Designing a minibinder for a Vagococcus thioesterase family protein

The target, a thioesterase family protein from Vagococcus sp., has this sequence: MTKFFDVMTDNTAQEMGSGTLEVLATPSAIAMAENTCMEACYDFLKDGETTVGTFIEFHHIKASLVGSKIKVVSEIKEQDGKKIAFQFEMFDGDKKIGYGNHNRAVVNVASFLSHIK

The starting binder, 92 residues long, has this one: MSEIVERDGRSSLYFRFSAYSRDLSRGRRRNRPISADARITKKNGEITVILSLDAADFPFLFDDDDDDPDLLLLFERFWKDFRKEVFRLFAS

In silico complex, binder last:
Amino acid sequence: MTKFFDVMTDNTAQEMGSGTLEVLATPSAIAMAENTCMEACYDFLKDGETTVGTFIEFHHIKASLVGSKIKVVSEIKEQDGKKIAFQFEMFDGDKKIGYGNHNRAVVNVASFLSHIK
Amino acid sequence: MSEIVERDGRSSLYFRFSAYSRDLSRGRRRNRPISADARITKKNGEITVILSLDAADFPFLFDDDDDDPDLLLLFERFWKDFRKEVFRLFAS
């Protein structure tokens, strides 16, 4: 699964309160990776199912400026019943800016959605 | 409860968070602590984040007939708040 994200002001270290530079905040990069892994599951989920994160390991190795386009490449490493393990890499142009592993669990959300609002 | 460990040009934050699963039980389930661990390490300009949940505290994730929407909501809020709090502590 491959997804692209733009680094916007909402995603920066300045907006998250973690710095004064307009660069991609680590929490925002993690959210991009999780979203990509989550969407990799959609085609095989049944009605009333989704996934929730249970583990992430992320190595954020380079900064990205506002206006950069981030590419996340996610691969399913293993699926064992309701457990799904992913490996992902993150790029800014040709530069690898991060990588890691992520685990998600399949859950039924029919009742859950009725309680959100 | 959190612990900060610093040594040899490396800073690590170890964080254990426990939440209380109230009134989500179906009369037979008791209130249980929910726990997660975080490790943030900063070394040579690289940041490593490891966030994990104790799967034994979330049996409903692995049981088709036992999905409890209040536990799912608590789980989603905990995960989001936990990430936010971990980064807030690391940044300061």

The site centres on a target strand running through Thr54, Phe55, Ile56, Glu57, Phe58, His59 and His60, beside a helix bearing Pro27, Ile30 and Glu34. The binder's fourth strand pairs with that strand through backbone hydrogen bonds, and its third helix lies alongside. All structures and effects described here are computed predictions, not measurements.

Each candidate is compared with the template, the best design so far. Edits are always in the binder.

1. What does Trp79Arg do, replacing a helix residue that hydrogen-bonds to target Glu34 and rests against Phe55 and Ile56? It brings a predicted loss, and the template stays. The binder finds no reliable placement. Arginine could pair with the glutamate, but probably cannot replace a broad ring against hydrophobic neighbours.

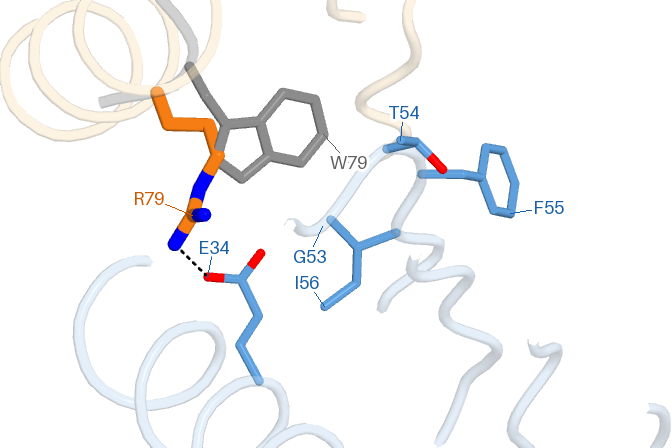
Trp79Arg near target Glu34, Phe55 and Ile56, with the old side chain gray, the new one orange and target residues blue. Here and below, any dashes link polar atoms that lie close in one sampled model; a bond that most other predictions lack is treated as absent in the text.

2. How do Ile50Arg and Asp65Glu fare, when the strand's Ile50 touches target Phe55 and Glu57 and the loop's Asp65 has no steady partner? The prediction is essentially unchanged, so neither is kept. Arg50 still meets Phe55 and forms a salt bridge with Glu57, while Glu65 stays unengaged. If the bridge is exposed, competition from water may limit its worth.

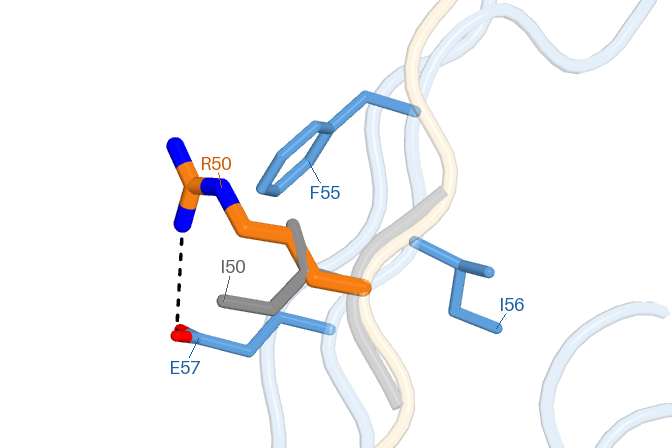
Ile50Arg beside target Phe55, Ile56 and Glu57.

3. What comes of Val49Ala and Ser52Glu, where Val49 touches target Ile30 and bonds to Phe58's backbone, and Ser52 lies against Phe55? The pair gives a predicted gain and becomes the template. Ala49 keeps the backbone bond but leaves Ile30, and Glu52 stays against Phe55. The binder shifts: its Ile47 reaches target Thr26, and its Trp79 meets His102 and trades the Glu34 hydrogen bond for one to Gly53's backbone. A smaller residue 49 may allow this reseating, though neither edit is tested alone.

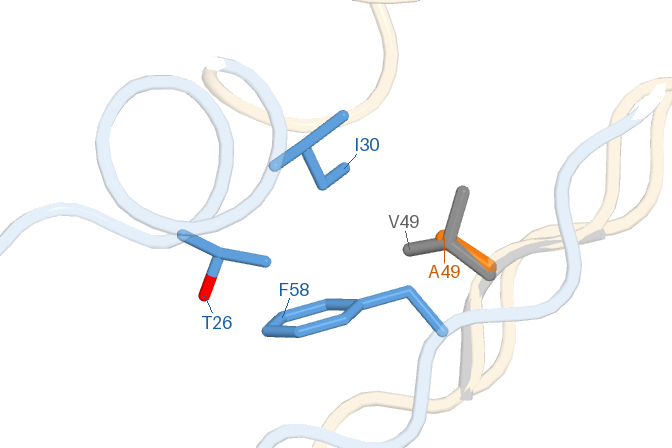
Val49Ala near target Thr26, Ile30 and Phe58.

4. And Ile47Asp with Leu53His, given that Ile47 touches target Thr26 and bonds to His60's backbone, while Leu53 both touches Thr54 and bonds to its backbone? A large predicted loss follows, with no dependable pose. Polar side chains at both ends of the paired strand plausibly weaken its packing, but either edit could be responsible.

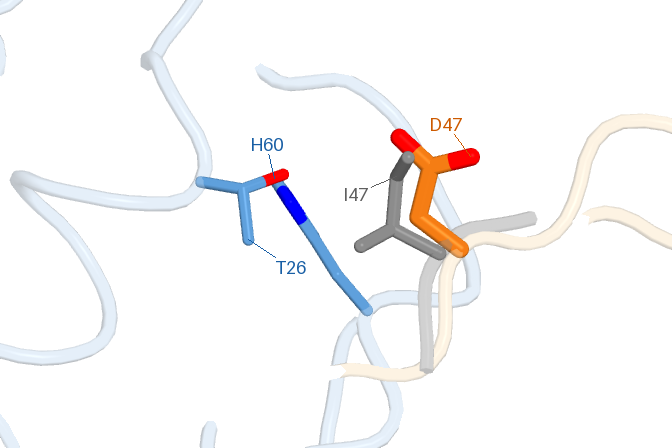
Ile47Asp beside target Thr26 and His60.

5. What if Glu46Ala, at a contact with target Ile61, joins Ala49Met, at the backbone bond to Phe58? The predicted loss is large, and the binder's position becomes uncertain. Methionine may crowd the space near target Ile30, although removing the Glu46 side chain could also matter.

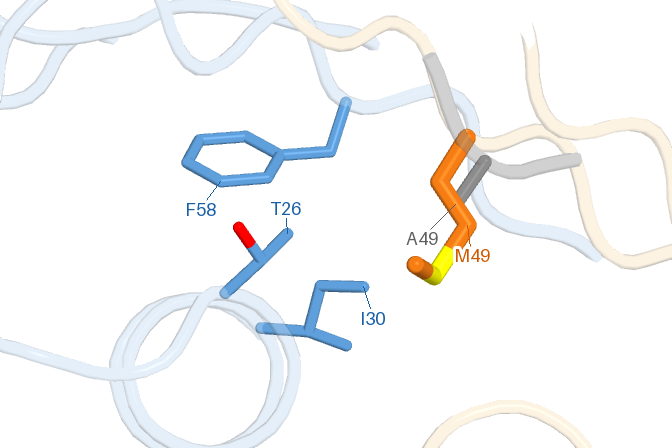
Ala49Met near target Thr26, Ile30 and Phe58.

6. Where do Asp66Leu and Leu72Asn lead, with Asp66 in a loop lacking steady target contact and Leu72 in the helix against target Phe112? They lead to a predicted loss. In a shifted pose, Leu66 only grazes target Asn108, and Asn72 brushes Val52 and Val107. Asparagine probably suits this hydrophobic patch poorly, but the edits are not separated.

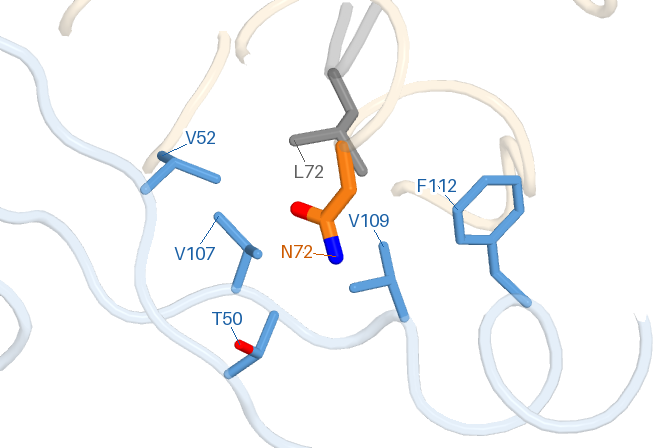
Leu72Asn among target Val52, Val107, Val109 and Phe112.

7. What about Thr48Ile, at a strand residue that lies against target His59 and hydrogen-bonds to it? The result is a predicted loss. Ile48 keeps the contact but not the bond. Both side chains branch in the same way, so threonine's hydroxyl is the likely difference.

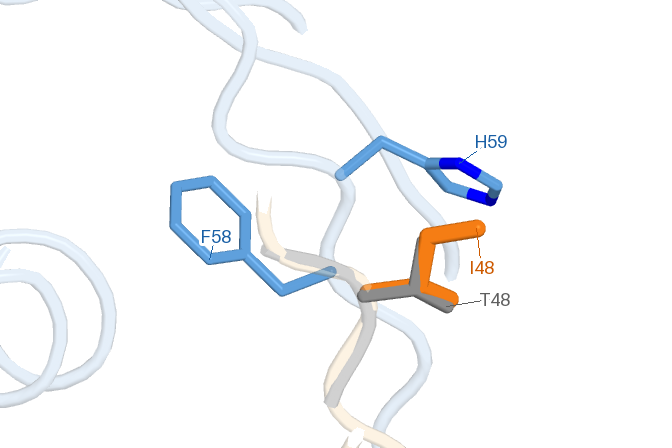
Thr48Ile beside target Phe58 and His59.

8. How does the template take Leu51Ala and Leu72Ile, where Leu51 bonds to target Ile56's backbone and Leu72 touches Phe112? It suffers a large predicted loss. Ala51 keeps the bond and Ile72 meets both Val107 and Phe112, but the binder moves, pulling its Trp79 off target His102 and its Arg83 off Pro27. Alanine may leave a gap beneath the strand, though the isoleucine could share the blame.

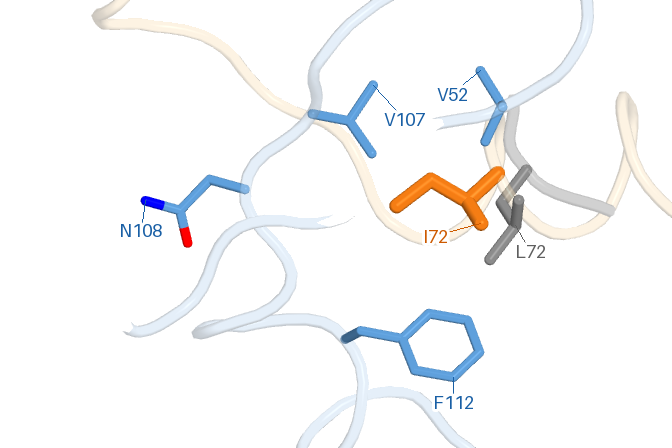
Leu72Ile near target Val52, Val107 and Phe112.

9. What follows from Ala56Glu and Arg83Phe, when Ala56 skims target Lys83, and Arg83 touches Pro27 and forms a salt bridge with Glu34? A loss is predicted. Glu56 finds no steady partner, and Phe83 settles against target Ile30 and Ile56 as the pose shifts, displacing the contact of binder Phe82 with Ile30. The new hydrophobic contacts may not repay the missing salt bridge, though both edits are in play.

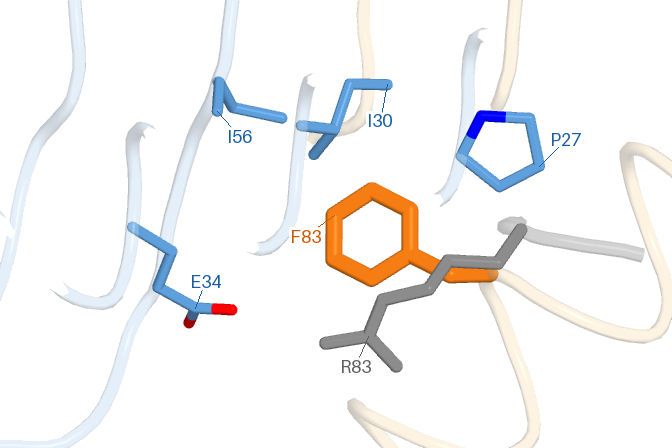
Arg83Phe among target Pro27, Ile30, Glu34 and Ile56.

10. What is the effect of Leu51Glu, at the backbone bond to target Ile56, with Phe62His, at a loop contact with Val107? Together they cause a large predicted loss, and no trustworthy pose emerges. Both make a hydrophobic position polar, and burying a charge at 51 could be especially costly.

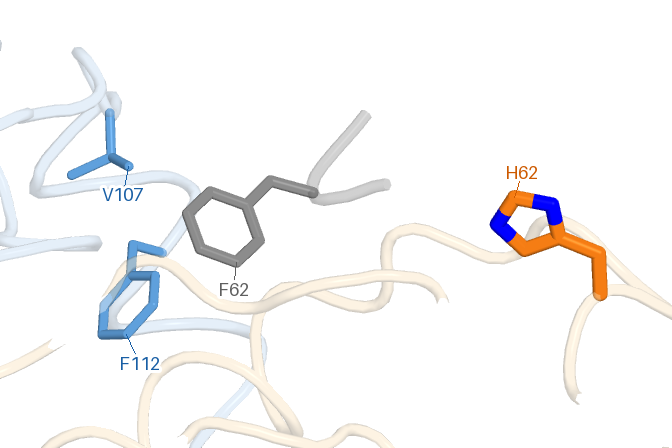
Phe62His near target Val107 and Phe112, with the variant overlaid on the template's pose.

11. How do Asp65Asn and Phe82Tyr compare, given that Asp65 has no steady partner and the helix's Phe82 nestles against target Ile30 and Ile56? They show a predicted loss. Neither new residue holds a steady contact, and the binder shifts. The added hydroxyl probably fits badly between the isoleucines, although Asp65Asn cannot be excluded.

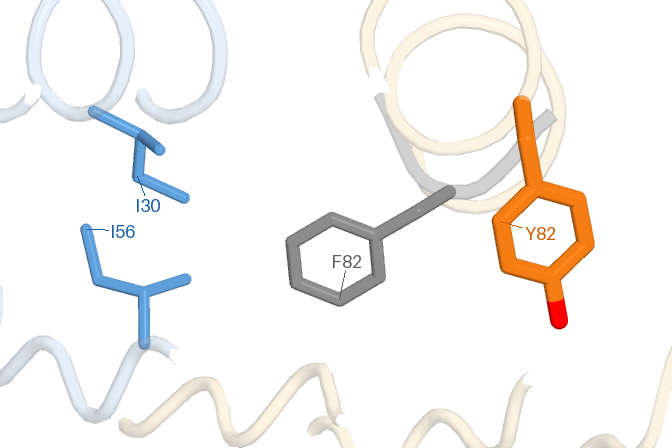
Phe82Tyr beside target Ile30 and Ile56.

12. What does Leu51Tyr do alone, at the backbone bond to target Ile56? It produces a large predicted loss, leaving the binding mode unresolved. The ring's size or its hydroxyl could be at fault, and this candidate cannot tell them apart.

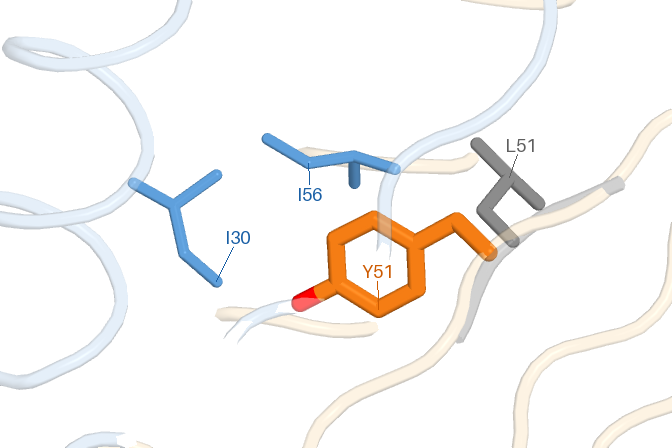
Leu51Tyr near target Ile30 and Ile56.

13. What happens with Ala49Phe and Pro69Ile, where Ala49 bonds to target Phe58's backbone and Pro69, in the helix, just reaches His115? The outcome is a large predicted loss, without a settled pose. As with methionine, bulk at 49 may obstruct strand pairing, though the proline's replacement could contribute.

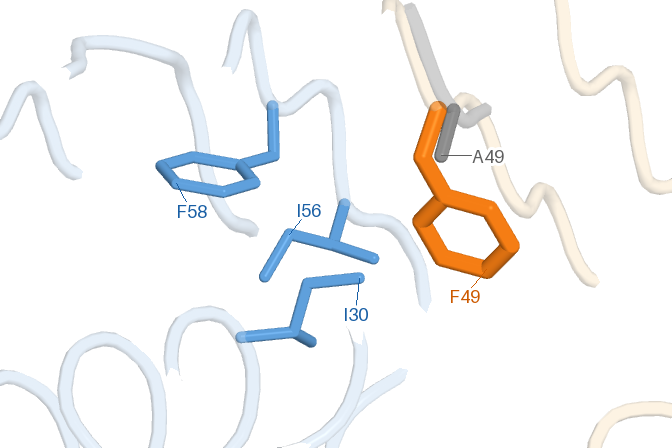
Ala49Phe near target Ile30, Ile56 and Phe58.

14. And Ile50Met with Pro69Ala, when Ile50 touches target Glu57 and Pro69 grazes His115? This pair gives a predicted loss. Met50 meets Phe55 and Glu57, and Ala69 meets Phe112, while farther along the helix binder Val86 leaves target Ile30 and Phe90 leaves Ala13 and Ala25. The contacts do not single out a cause.

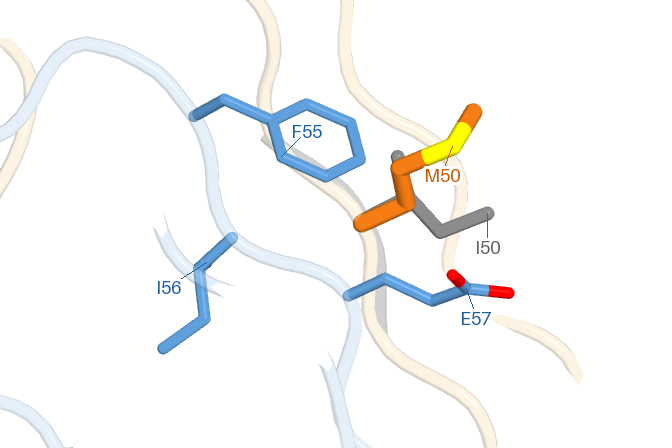
Ile50Met beside target Phe55, Ile56 and Glu57.

15. What comes of Phe90Leu, near the helix's end, where the ring touches target Ala13, Ala25 and Thr26? The predicted loss is large. Leu90 makes only glancing contact with Thr26 and Pro27. It may fit this surface awkwardly, but the lost contacts need not be the reason.

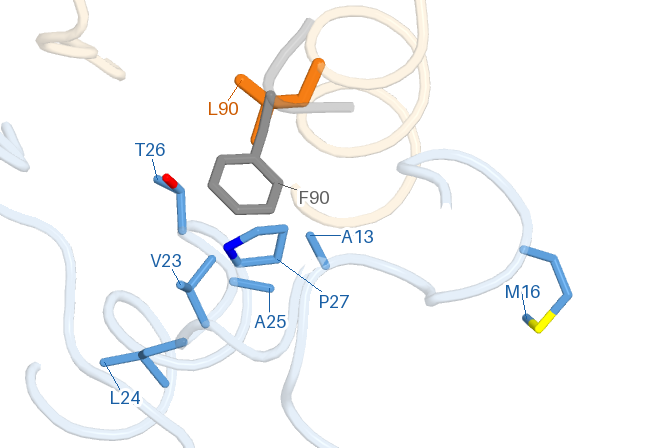
Phe90Leu near target Ala13, Ala25, Thr26 and Pro27.

16. What about Phe90Ala, replacing the same ring against target Ala13, Ala25 and Thr26? A predicted gain makes this the template. Ala90 has no steady target contact, so the ring's contacts appear dispensable. Alanine favors helices and may let this end sit more easily, but the contacts do not explain why leucine falls below both alanine and phenylalanine.

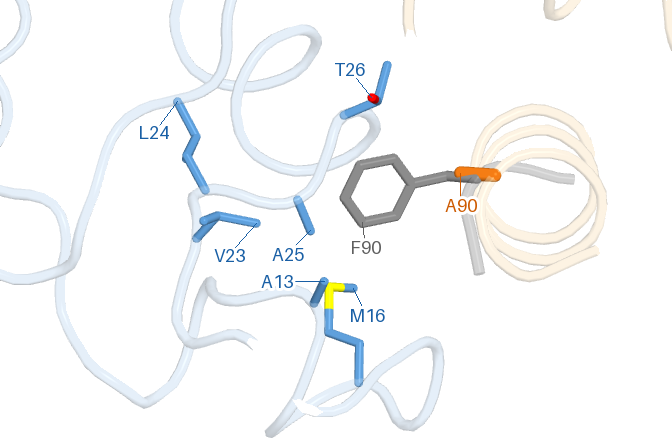
Phe90Ala near target Ala13, Ala25 and Thr26.

17. How does Ala49Trp fare alone, at the backbone bond to target Phe58? It brings a large predicted loss. Trp49 keeps the bond and reaches target Thr26, Pro27 and Ile30, but binder Ile47 loses Thr26, and Trp79 loses Glu34 and Ile56. The ring seems to wedge its neighbours away, consistent with the other bulky residues tried here.

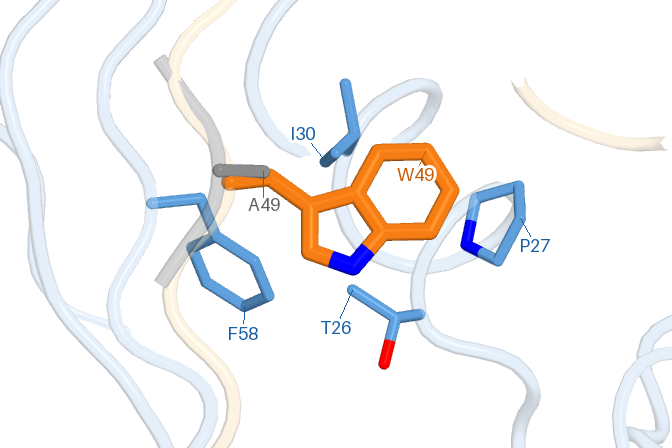
Ala49Trp among target Thr26, Pro27, Ile30 and Phe58.

18. What do Leu51Phe and Phe87Gly do, where Leu51 bonds to target Ile56's backbone and the helix's Phe87 touches Met16 and Pro27? They yield a predicted gain and are carried forward. Phe51 keeps the bond and adds contact with target Thr54, while Gly87 only skims Pro27. Binder Phe75 now reaches target Gly53, and Val86 reaches Pro27. Phenylalanine may fill space without tyrosine's hydroxyl, and glycine may let the helix approach, but the credit cannot be divided.

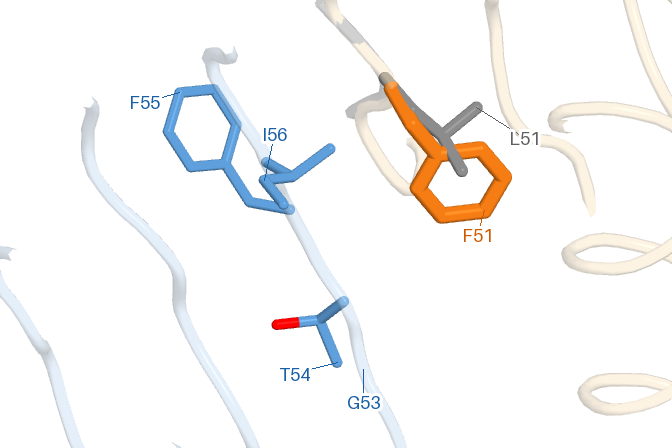
Leu51Phe beside target Gly53, Thr54, Phe55 and Ile56.

The best design overall is candidate 18, which carries Val49Ala, Leu51Phe, Ser52Glu, Phe87Gly and Phe90Ala. It shows a large predicted gain over the start, and its interface is modelled with confidence.

Its sequence is: MSEIVERDGRSSLYFRFSAYSRDLSRGRRRNRPISADARITKKNGEITAIFELDAADFPFLFDDDDDDPDLLLLFERFWKDFRKEVGRLAAS

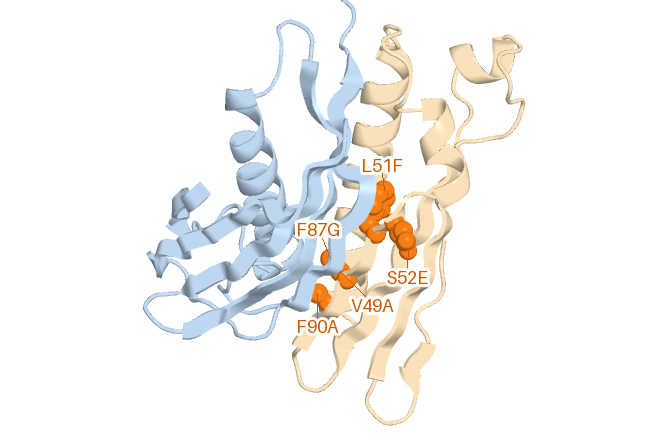
The final complex, with the target pale blue, the binder pale orange and side chains that differ from the start as orange spheres.

For this target, the predictions favor a binder strand whose residues 47, 49, 51 and 53 pair with the backbone of target His60, Phe58, Ile56 and Thr54. They favor hydrophobic side chains at 47 and 53, threonine at 48 to bond with target His59, alanine at 49, and a sizeable nonpolar residue such as phenylalanine at 51.

On the binder's helix, they favor Trp79 against target Gly53, Phe55, Ile56 and His102, Phe82 against Ile30 and Ile56, Arg83 paired with Glu34, and leucine at 72. Small residues suit the helix's end, with alanine at 90 and, less certainly, glycine at 87.

They argue against bulk at 49, arginine at 79, isoleucine at 48, tyrosine at 51 and leucine at 90. On evidence from paired edits, they also discourage alanine or glutamate at 51 and polar replacements at the hydrophobic contacts.